# Side-chain mutations in a minibinder designed against a deazaflavin-dependent oxidoreductase

Target sequence: MANYQWFGKVHTFVYRASGGLIGHHLGEHPTALLYTVGAKSGRSRITPVRYYALDDHGIVIIASNNGQTKPPAWWFNIKAQPSFDIRVGRQRQKVRAELISGDRREVLWSQITAINPRTKSYMKTAGREIPVILLRRMADK

Starting binder sequence: SNEEELEELEEDMEYLQEIRMFVMDLGEDFLEEVAEKAGEGLSESEIKYVREVMREFRDLMKEFREEAEEIKRLMAEVLQ

A model of the two together, with the target as the first chain:
């Protein structure tokens, strides 16, 4: 499949664009790789997603799809199989996705908007409540 | 079946576009950071680094377009 060549370039670009210029920058656009299975095709997918370190036991991500009205494909993949691997930096780990709702969602959304103001635009253009998801690290067993 | 092949190709296209949109978003964040730092002055090594990152971005956008055209061609073949 042709996917392998451009995929390596995406990985390199993510590494260089998200943290390399200042020398100590790891947090301006922190990115996780989600290792999921395509809900229709059954194909293995590796998807880069910006994450927020707002929980001691996992990472928080949002299904904004850059403000598109339709959620991203990976949202449907993780709903179908909510336990999967992620990679953050050099660490690969298994997580379980949990949709966050209620008051906790509103607190997280406020924190995320403060960190990434572009999310205000995403909410307006999406015209929908954007899912906030905790990827909770699973114990090794 | 042709329906299953078409659904899989459509998912491939959606995945490709999702990756492209992430790369575009990250590229915009990078340029915003560069613009902010440029107000304080960029060293020659920083300027060279920015140029390299933007070259990689443009190369990726070209590859995404080429892959999208290939997927479209495969979809057209299934529909024949």
């Amino acid at each position: 499949m042709a996917n392998y060549q451009w995929f390596g370039k995406v990985h390199t670009f993510v590494y260089r664009a998200s943290g390399g210029l200042i020398g100590h920058h790891l947090g301006e656009h922190p990115t996780a790789l989600l290792y999921t299975v395509g809900a229709k095709s059954g194909r293995s997918r590796i998807t880069p997603v910006r994450y927020y370190a707002l929980d001691d036991h996992g990472i928080v991500i949002i299904a904004s799809n850059n403000g598109q009205t339709k959620p991203p494909a990976w949202w449907f993949n993780i709903k179908a199989q909510p336990s999967f691997d992620i990679r953050v930096g050099r660490q690969r780990q298994k997580v379980r996705a949990e949709l966050i709702s209620g008051d906790r969602r509103e607190v997280l959304w406020s924190q995320i908007t403060a960190i990434n103001p572009r999310t205000k635009s995403y909410m307006k253009t999406a015209g929908r409540e954007i899912p906030v998801i905790l990827l909770r690290r699973m114990a090794d067993k | 079946s042709n329906e299953e092949e078409l659904e899989e190709l459509e998912e491939d296209m959606e995945y490709l576009q999702e990756i492209r949109m992430f790369v575009m978003d990250l590229g915009e964040d990078f340029l915003e950071e560069v613009a902010e730092k440029a107000g304080e002055g960029l060293s020659e090594s920083e300027i060279k680094y920015v140029r390299e990152v933007m070259r990689e971005f443009r190369d990726l956008m070209k590859e995404f377009r080429e892959e999208a055209e290939e997927i479209k061609r495969l979809m057209a073949e299934v529909l024949q």

The target is a deazaflavin-dependent oxidoreductase of the nitroreductase family, from Spongiibacteraceae, and the binder has 80 residues. The site includes a hydrophobic surface formed by target W6, V10, F13, V14 and A17 on one helix and by P48 and V49 on a strand. Around it lie polar loops and the basic residues K9, R16, K40, R43, R45, R50, K70 and R118. The binder's helix 1 spans the site, while helix 2 lies mainly against the target helix bearing F13.

All structures and effects on binding described here come from computation, not experiment. Each mutant is made from and compared with the working design, the best sequence up to that point. Mutations always refer to the binder.

## L26Q+F30A

The affinity of L26Q+F30A is predicted to sink far below that of the starting design, which is retained. Binder L26 originally nestles among target F13, V14, A17, S18 and H29, and binder F30 rests on target A17. The mutant cannot be placed reliably, so its contacts are unknown. Adding a polar amide and removing an aromatic ring plausibly spoil the hydrophobic fit, though the two effects cannot be separated.

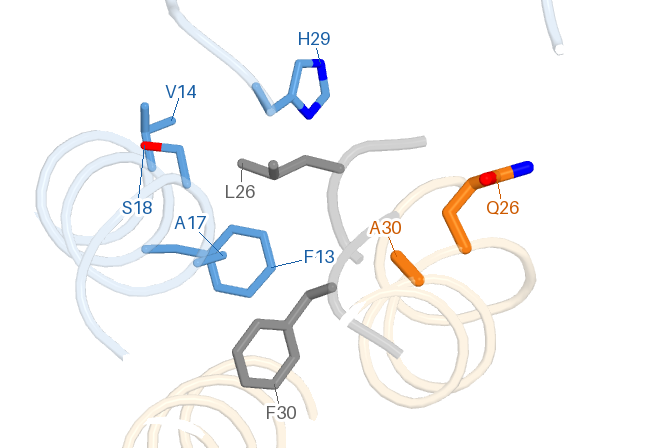
L26Q+F30A laid onto the earlier pose, with old side chains gray, new ones orange, and target F13, V14, A17, S18 and H29 blue. These views use one predicted model apiece and draw its polar contacts as dashes; the discussion ignores those that don't recur across predictions.

## E52F

For E52F, the computed call is that binding is flat. On helix 2, the glutamate only grazes target R16, whereas phenylalanine lies against it. Aromatic rings can pair well with arginine, but this added contact brings no evident benefit, and the mutation is not kept.

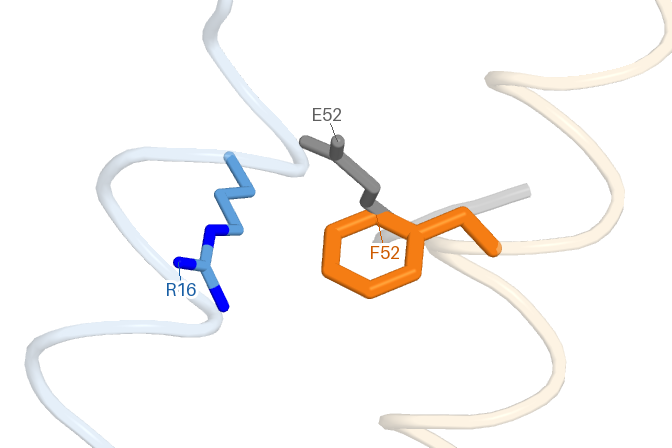
E52F beside target R16.

## Y15L+V53L

Y15L+V53L is dropped, as it is expected to bind worse. Binder Y15 lies along target R45 and I46 and hydrogen-bonds to the I46 backbone. Leucine touches target Y4 and R45 but loses that bond. On helix 2, L53 extends valine's contact with target F13 to R16 and A17. The lost tyrosine interactions may outweigh this extra packing, although neither mutation is tested alone.

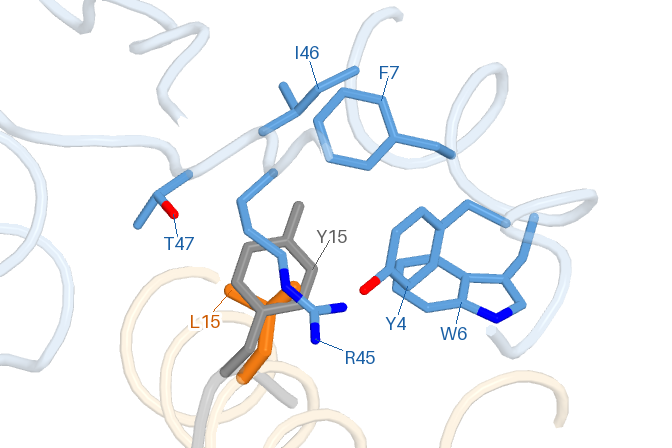
Y15L with target Y4, W6, F7, R45, I46 and T47.

## E11Y+E56Y

The affinity of E11Y+E56Y is estimated to be lower than that of the working design. Binder E11 hydrogen-bonds to the target's K40 and S41 loop and forms a salt bridge with R45. Tyrosine instead hydrogen-bonds to target R45 and the S44 backbone. Binder Y56 touches target T12 and R16 but loses glutamate's salt bridge to R16. Removing two acids from a basic surface is a likely cause, and the pair is discarded.

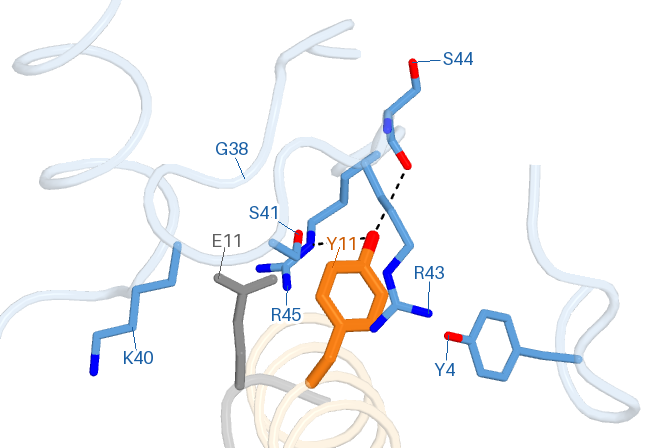
E11Y with target K40, S41, R43, S44 and R45.

## L26V

L26V shows better predicted binding and becomes the working design. Valine keeps leucine's contacts with target F13, V14 and H29 while giving up A17 and S18, and binder D12 newly touches target M1. The contacts do not readily explain the gain, but a shorter hydrophobic side chain may fit this space with less crowding.

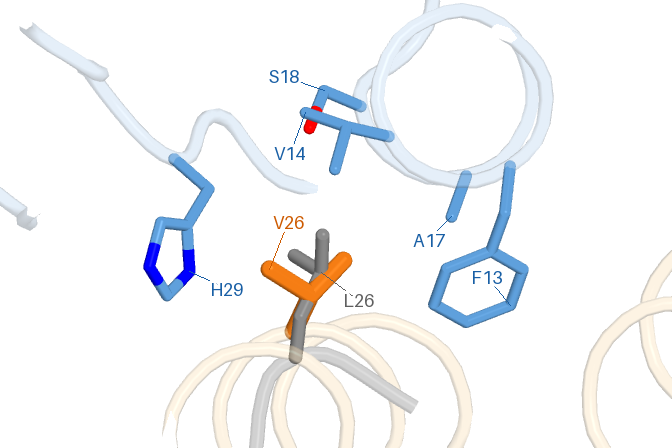
L26V with target F13, V14, A17, S18 and H29.

## E63A+E67D

The modelled affinity of E63A+E67D probably falls below that of the working design, so the pair is rejected. Binder A63 touches target Q5, W6 and K9 but forfeits the K9 salt bridge. Binder E67 only skims target M1 and W6, whereas D67 meets Y4 and hydrogen-bonds to Q5 and W6. On helix 1, binder E8 loses its salt bridge to target R43. The new bonds apparently fail to repay the lost charge pairs.

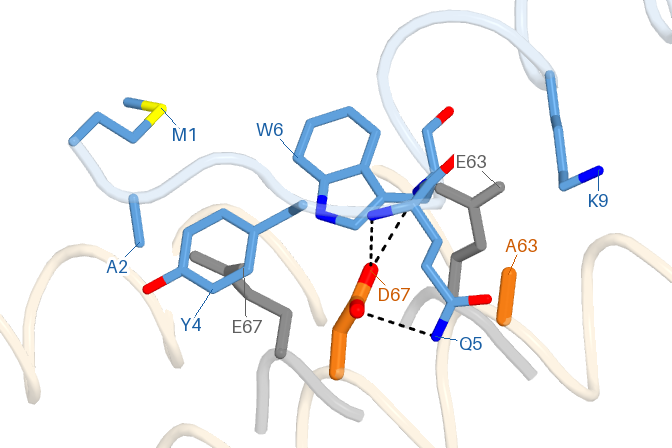
E63A+E67D with target M1, Y4, Q5, W6 and K9.

## E33K

The prediction for E33K is no change in binding. Both side chains touch the target's L26 and G27, and lysine adds a hydrogen bond to the backbone of target E28. This helix 1 position seems to tolerate either charge, and the working design keeps its glutamate.

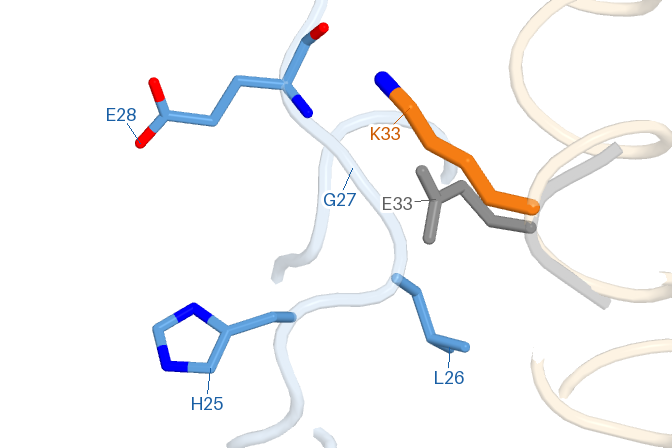
E33K with target H25, L26, G27 and E28.

## E28L+Y49H

E28L+Y49H is predicted to bind better and joins L26V in the working design. Binder L28 stays against target R118 without glutamate's salt bridge. On helix 2, H49 preserves tyrosine's contacts with target R16 and L21, including the R16 backbone hydrogen bond, and adds a bond to the G20 backbone. Binder F30 and K37 also reach target L21, and binder E33 reaches G20. A closer fit around this loop may explain the gain, but neither mutation can be credited alone.

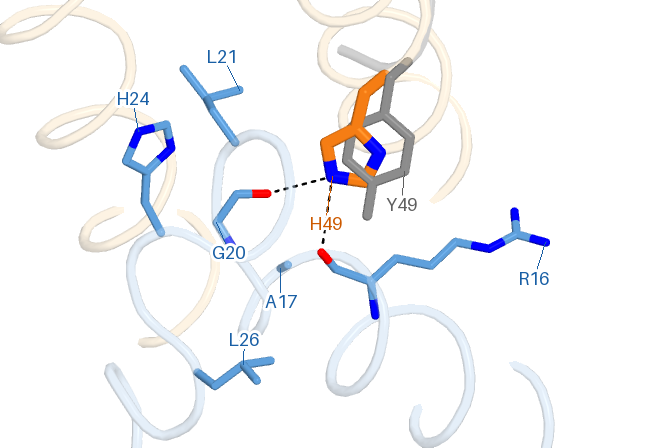
Y49H with target R16, A17, G20, L21, H24 and L26.

## M21Q

M21Q has a lower estimated affinity than the working design and is set aside. Binder M21 rests against target N65, N66 and Q68, and its backbone hydrogen-bonds to N66. Glutamine gains a hydrogen bond to Q68 but loses the backbone bond and the N65 contact, while binder E18 parts from target T47. Methionine may seat this stretch of helix 1 more securely.

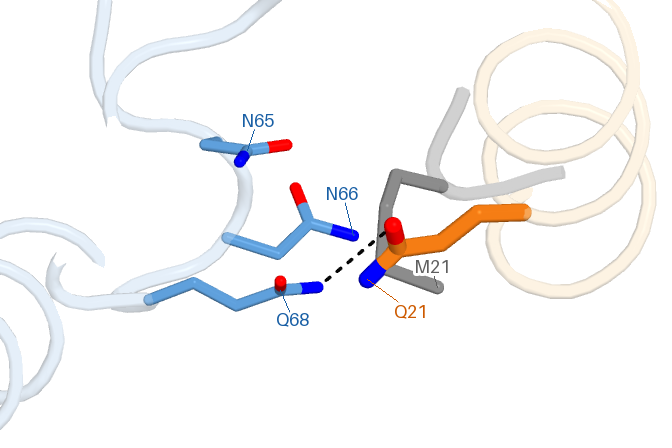
M21Q with target N65, N66 and Q68.

## E4R

E4R shows unchanged binding in the model and is not adopted. Neither residue makes lasting contact with the target from the start of helix 1, which probably explains why reversing the charge matters little. Binder F30 loses contact with target L21 at no apparent cost.

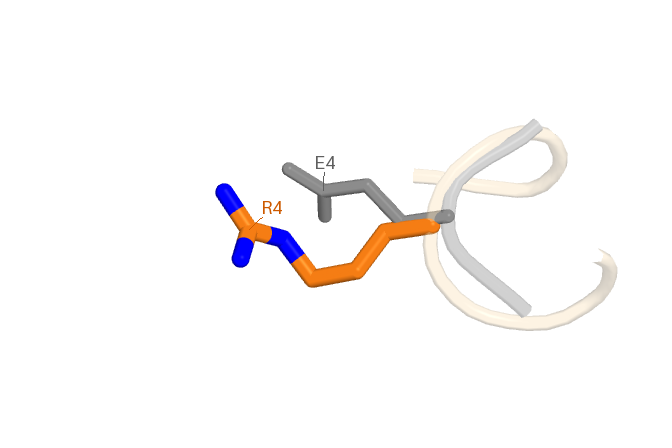
E4R, with no target residue close enough to be drawn.

## Q17S

The affinity of Q17S is expected to stay level with that of the working design, which remains as it is. Neither glutamine nor serine engages the target steadily. Binder F30, E33 and K37 lose their contacts with the target's G20 and L21 loop, suggesting that these contacts contribute little by themselves.

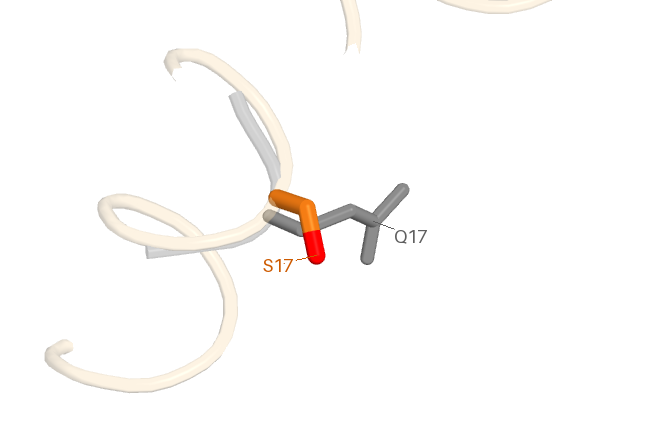
Q17S, with no target residue near enough to appear.

## E14D+M21Q

For E14D+M21Q, the call is that predicted binding is flat, and neither mutation is kept. Binder D14 preserves the salt bridge to target K70 and also leans against that lysine. Binder Q21 again loses target N65, but now retains the backbone bond to N66, adds another hydrogen bond there and touches Q68. Since M21Q alone is unfavorable, E14D appears to offset its cost, perhaps through a small change in how the helix sits.

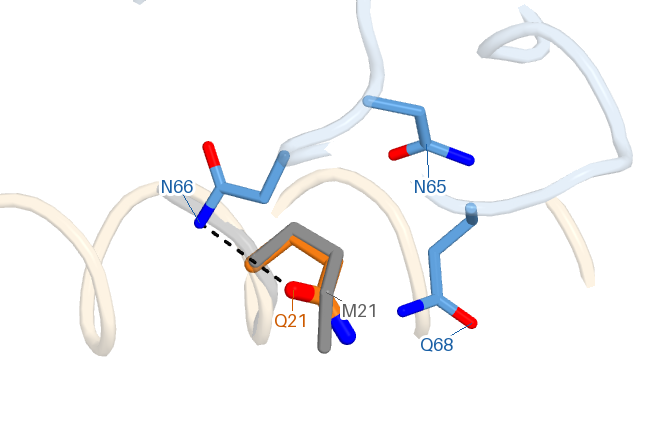
M21Q in the double mutant, with target N65, N66 and Q68.

## M21H+V26S

M21H+V26S is dropped, with binding computed to be worse. Binder H21 keeps the backbone bond to target N66 but loses methionine's packing against N65, N66 and Q68. Binder S26 only brushes target F13 and V14, where valine sits against both and against H29. Either loss could be responsible. If compactness helps at position 26, it probably needs to come with a nonpolar surface.

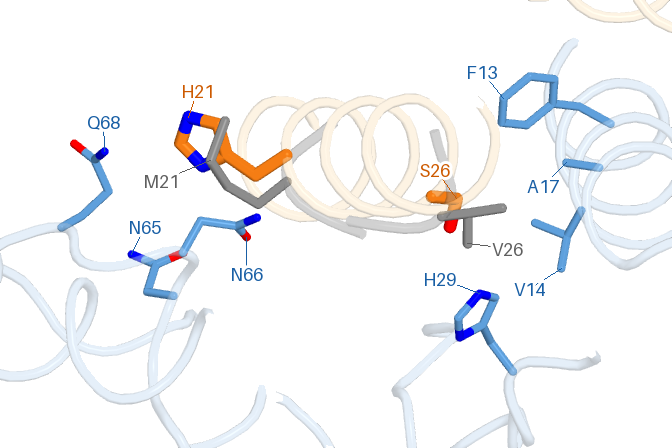
M21H+V26S with target F13, V14, H29, N65, N66 and Q68.

## V23T+L60R

The affinity of V23T+L60R is estimated to be below that of the working design, and the pair is discarded. Binder V23 and L60 converge from separate helices on target V10 and F13, with L60 also touching K9. Threonine retains only F13, and arginine only K9. Both mutations bring polarity to a hydrophobic patch and probably leave it less well covered.

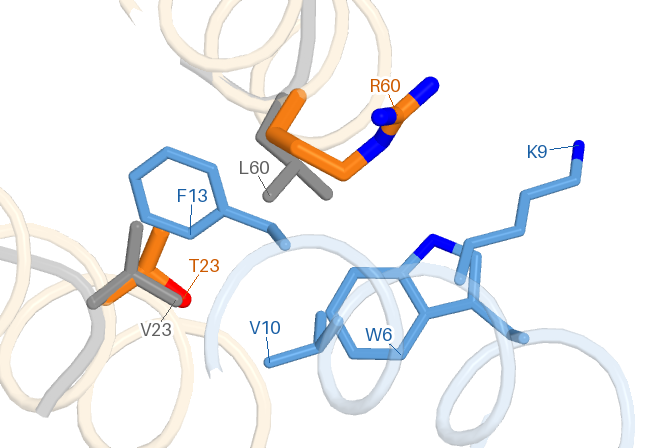
V23T+L60R with target W6, K9, V10 and F13.

## E18L

E18L shows poorer predicted binding and is not retained. Binder E18 hydrogen-bonds to target T47 and to the backbone of A73 and W74. Leucine still touches target T47, P72 and W74 but makes none of these bonds. Backbone NH groups at the start of a helix are good partners for a carboxylate, so leaving them unsatisfied is a plausible cost.

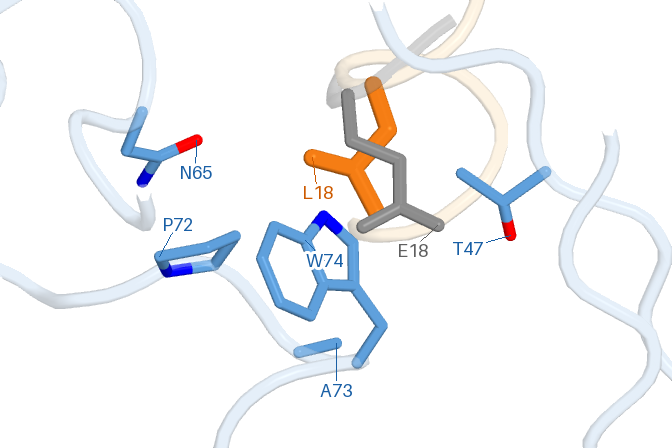
E18L with target T47, N65, P72, A73 and W74.

## E11N+V23L

The computed affinity of E11N+V23L probably drops below that of the working design, which stands. Binder N11 scarcely reaches target S41 and R45, losing glutamate's R45 salt bridge and its hydrogen bonds to A39, K40 and S41. Binder L23 meets target V10 and F13 just as valine does. The contacts point to the missing carboxylate, though a cost from leucine's bulk cannot be excluded.

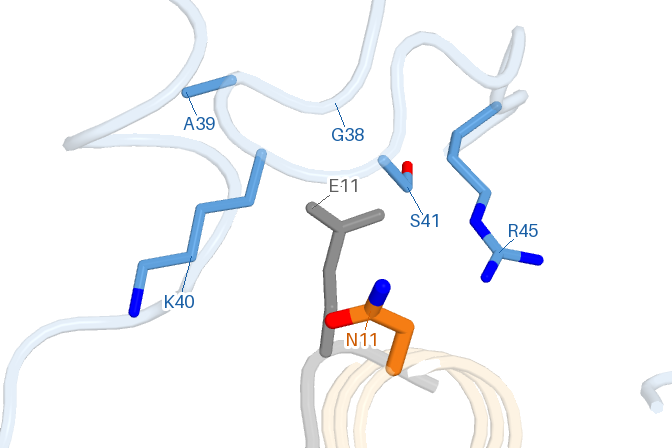
E11N with target G38, A39, K40, S41 and R45.

## F22N+L60Y

For F22N+L60Y, predicted binding is sharply down, and the pair is rejected. Binder F22 fills a space bounded by target V14, H29, T31, P48 and V49. Asparagine keeps only P48, hydrogen-bonding to its backbone. Binder Y60 retains target V10 but exchanges K9 and F13 for W6. Vacating the phenylalanine pocket is a likely cause, although the tyrosine may share responsibility.

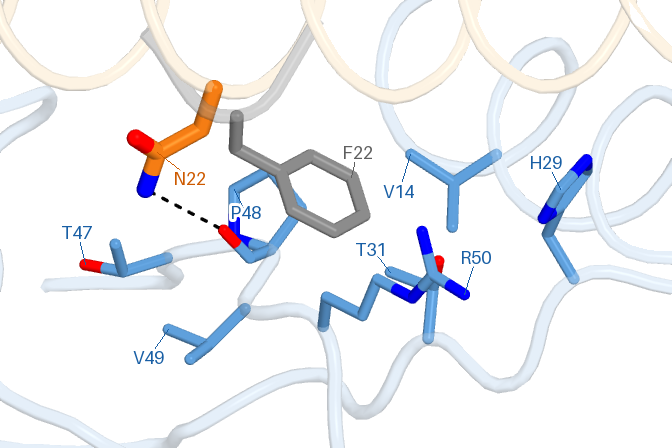
F22N with target V14, H29, T31, P48 and V49.

## E11D+E18D

E11D+E18D is kept, since it is expected to bind better. Binder D11 retains the salt bridge to target R45 and the hydrogen bond to S41, but loses the bonds to that loop's backbone. Binder D18 releases target T47 while still bonding to the A73 and W74 backbone. Nearby, binder E14 gains a salt bridge to target K40, and binder Y15 reaches T47. Shorter acids may hold the essential partners with less flexibility to lose, though their separate contributions are unknown.

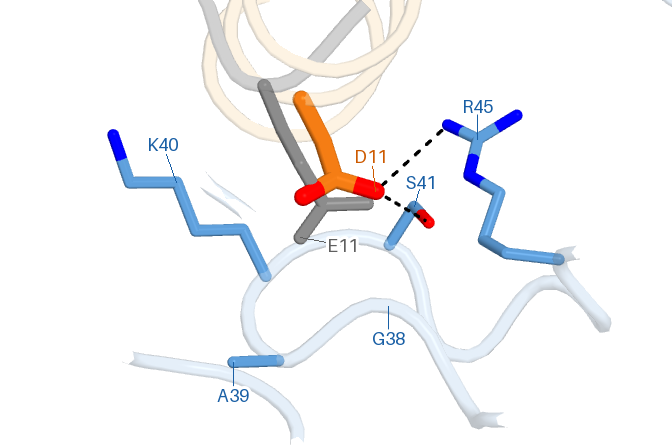
E11D with target G38, A39, K40, S41 and R45.

## The final design and the target's preferences

The best design carries E11D+E18D+L26V+E28L+Y49H. It is predicted to bind far better than the starting design, and its interface is modelled with confidence.

Final binder sequence: SNEEELEELEDDMEYLQDIRMFVMDVGLDFLEEVAEKAGEGLSESEIKHVREVMREFRDLMKEFREEAEEIKRLMAEVLQ

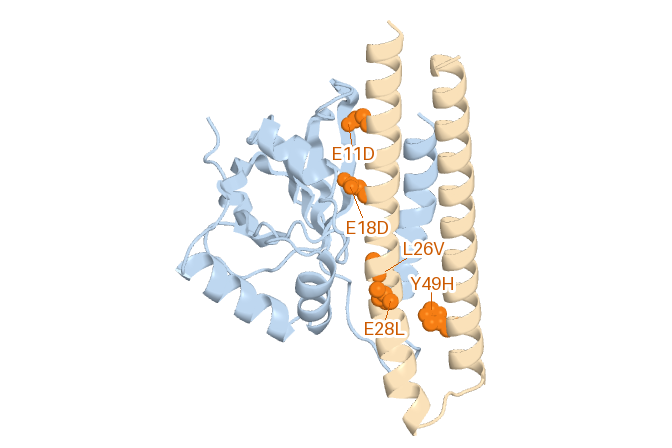
The final complex, with the target pale blue, the binder pale orange and side chains that differ from the start as orange spheres.

The predictions favor a hydrophobic center bordered by acids. At the center, binder F22 sits among target V14, H29, T31, P48 and V49, while binder V23, V26 and L60 cover the target's V10, F13 and V14. Valine is preferred to leucine at position 26, the only gain traced to a single mutation. Every mutant with a more polar residue at these positions fares worse, though each carries two changes.

At the border, the predictions favor carboxylates at binder position 11, facing target S41 and R45, and position 18, facing the A73 and W74 backbone, with paired aspartates doing best. Binder D25, D29 and E32 complement target R118, while binder E56 and E63 pair with target R16 and K9. Binder Y15, M21 and the combination of L28 with H49 are also favored.

The changes to avoid are those that make the center polar, remove the anchoring carboxylates or give up Y15's bond to the target backbone. Mutations at binder positions 4, 17, 33 and 52 leave predicted binding unchanged, even when they add a contact.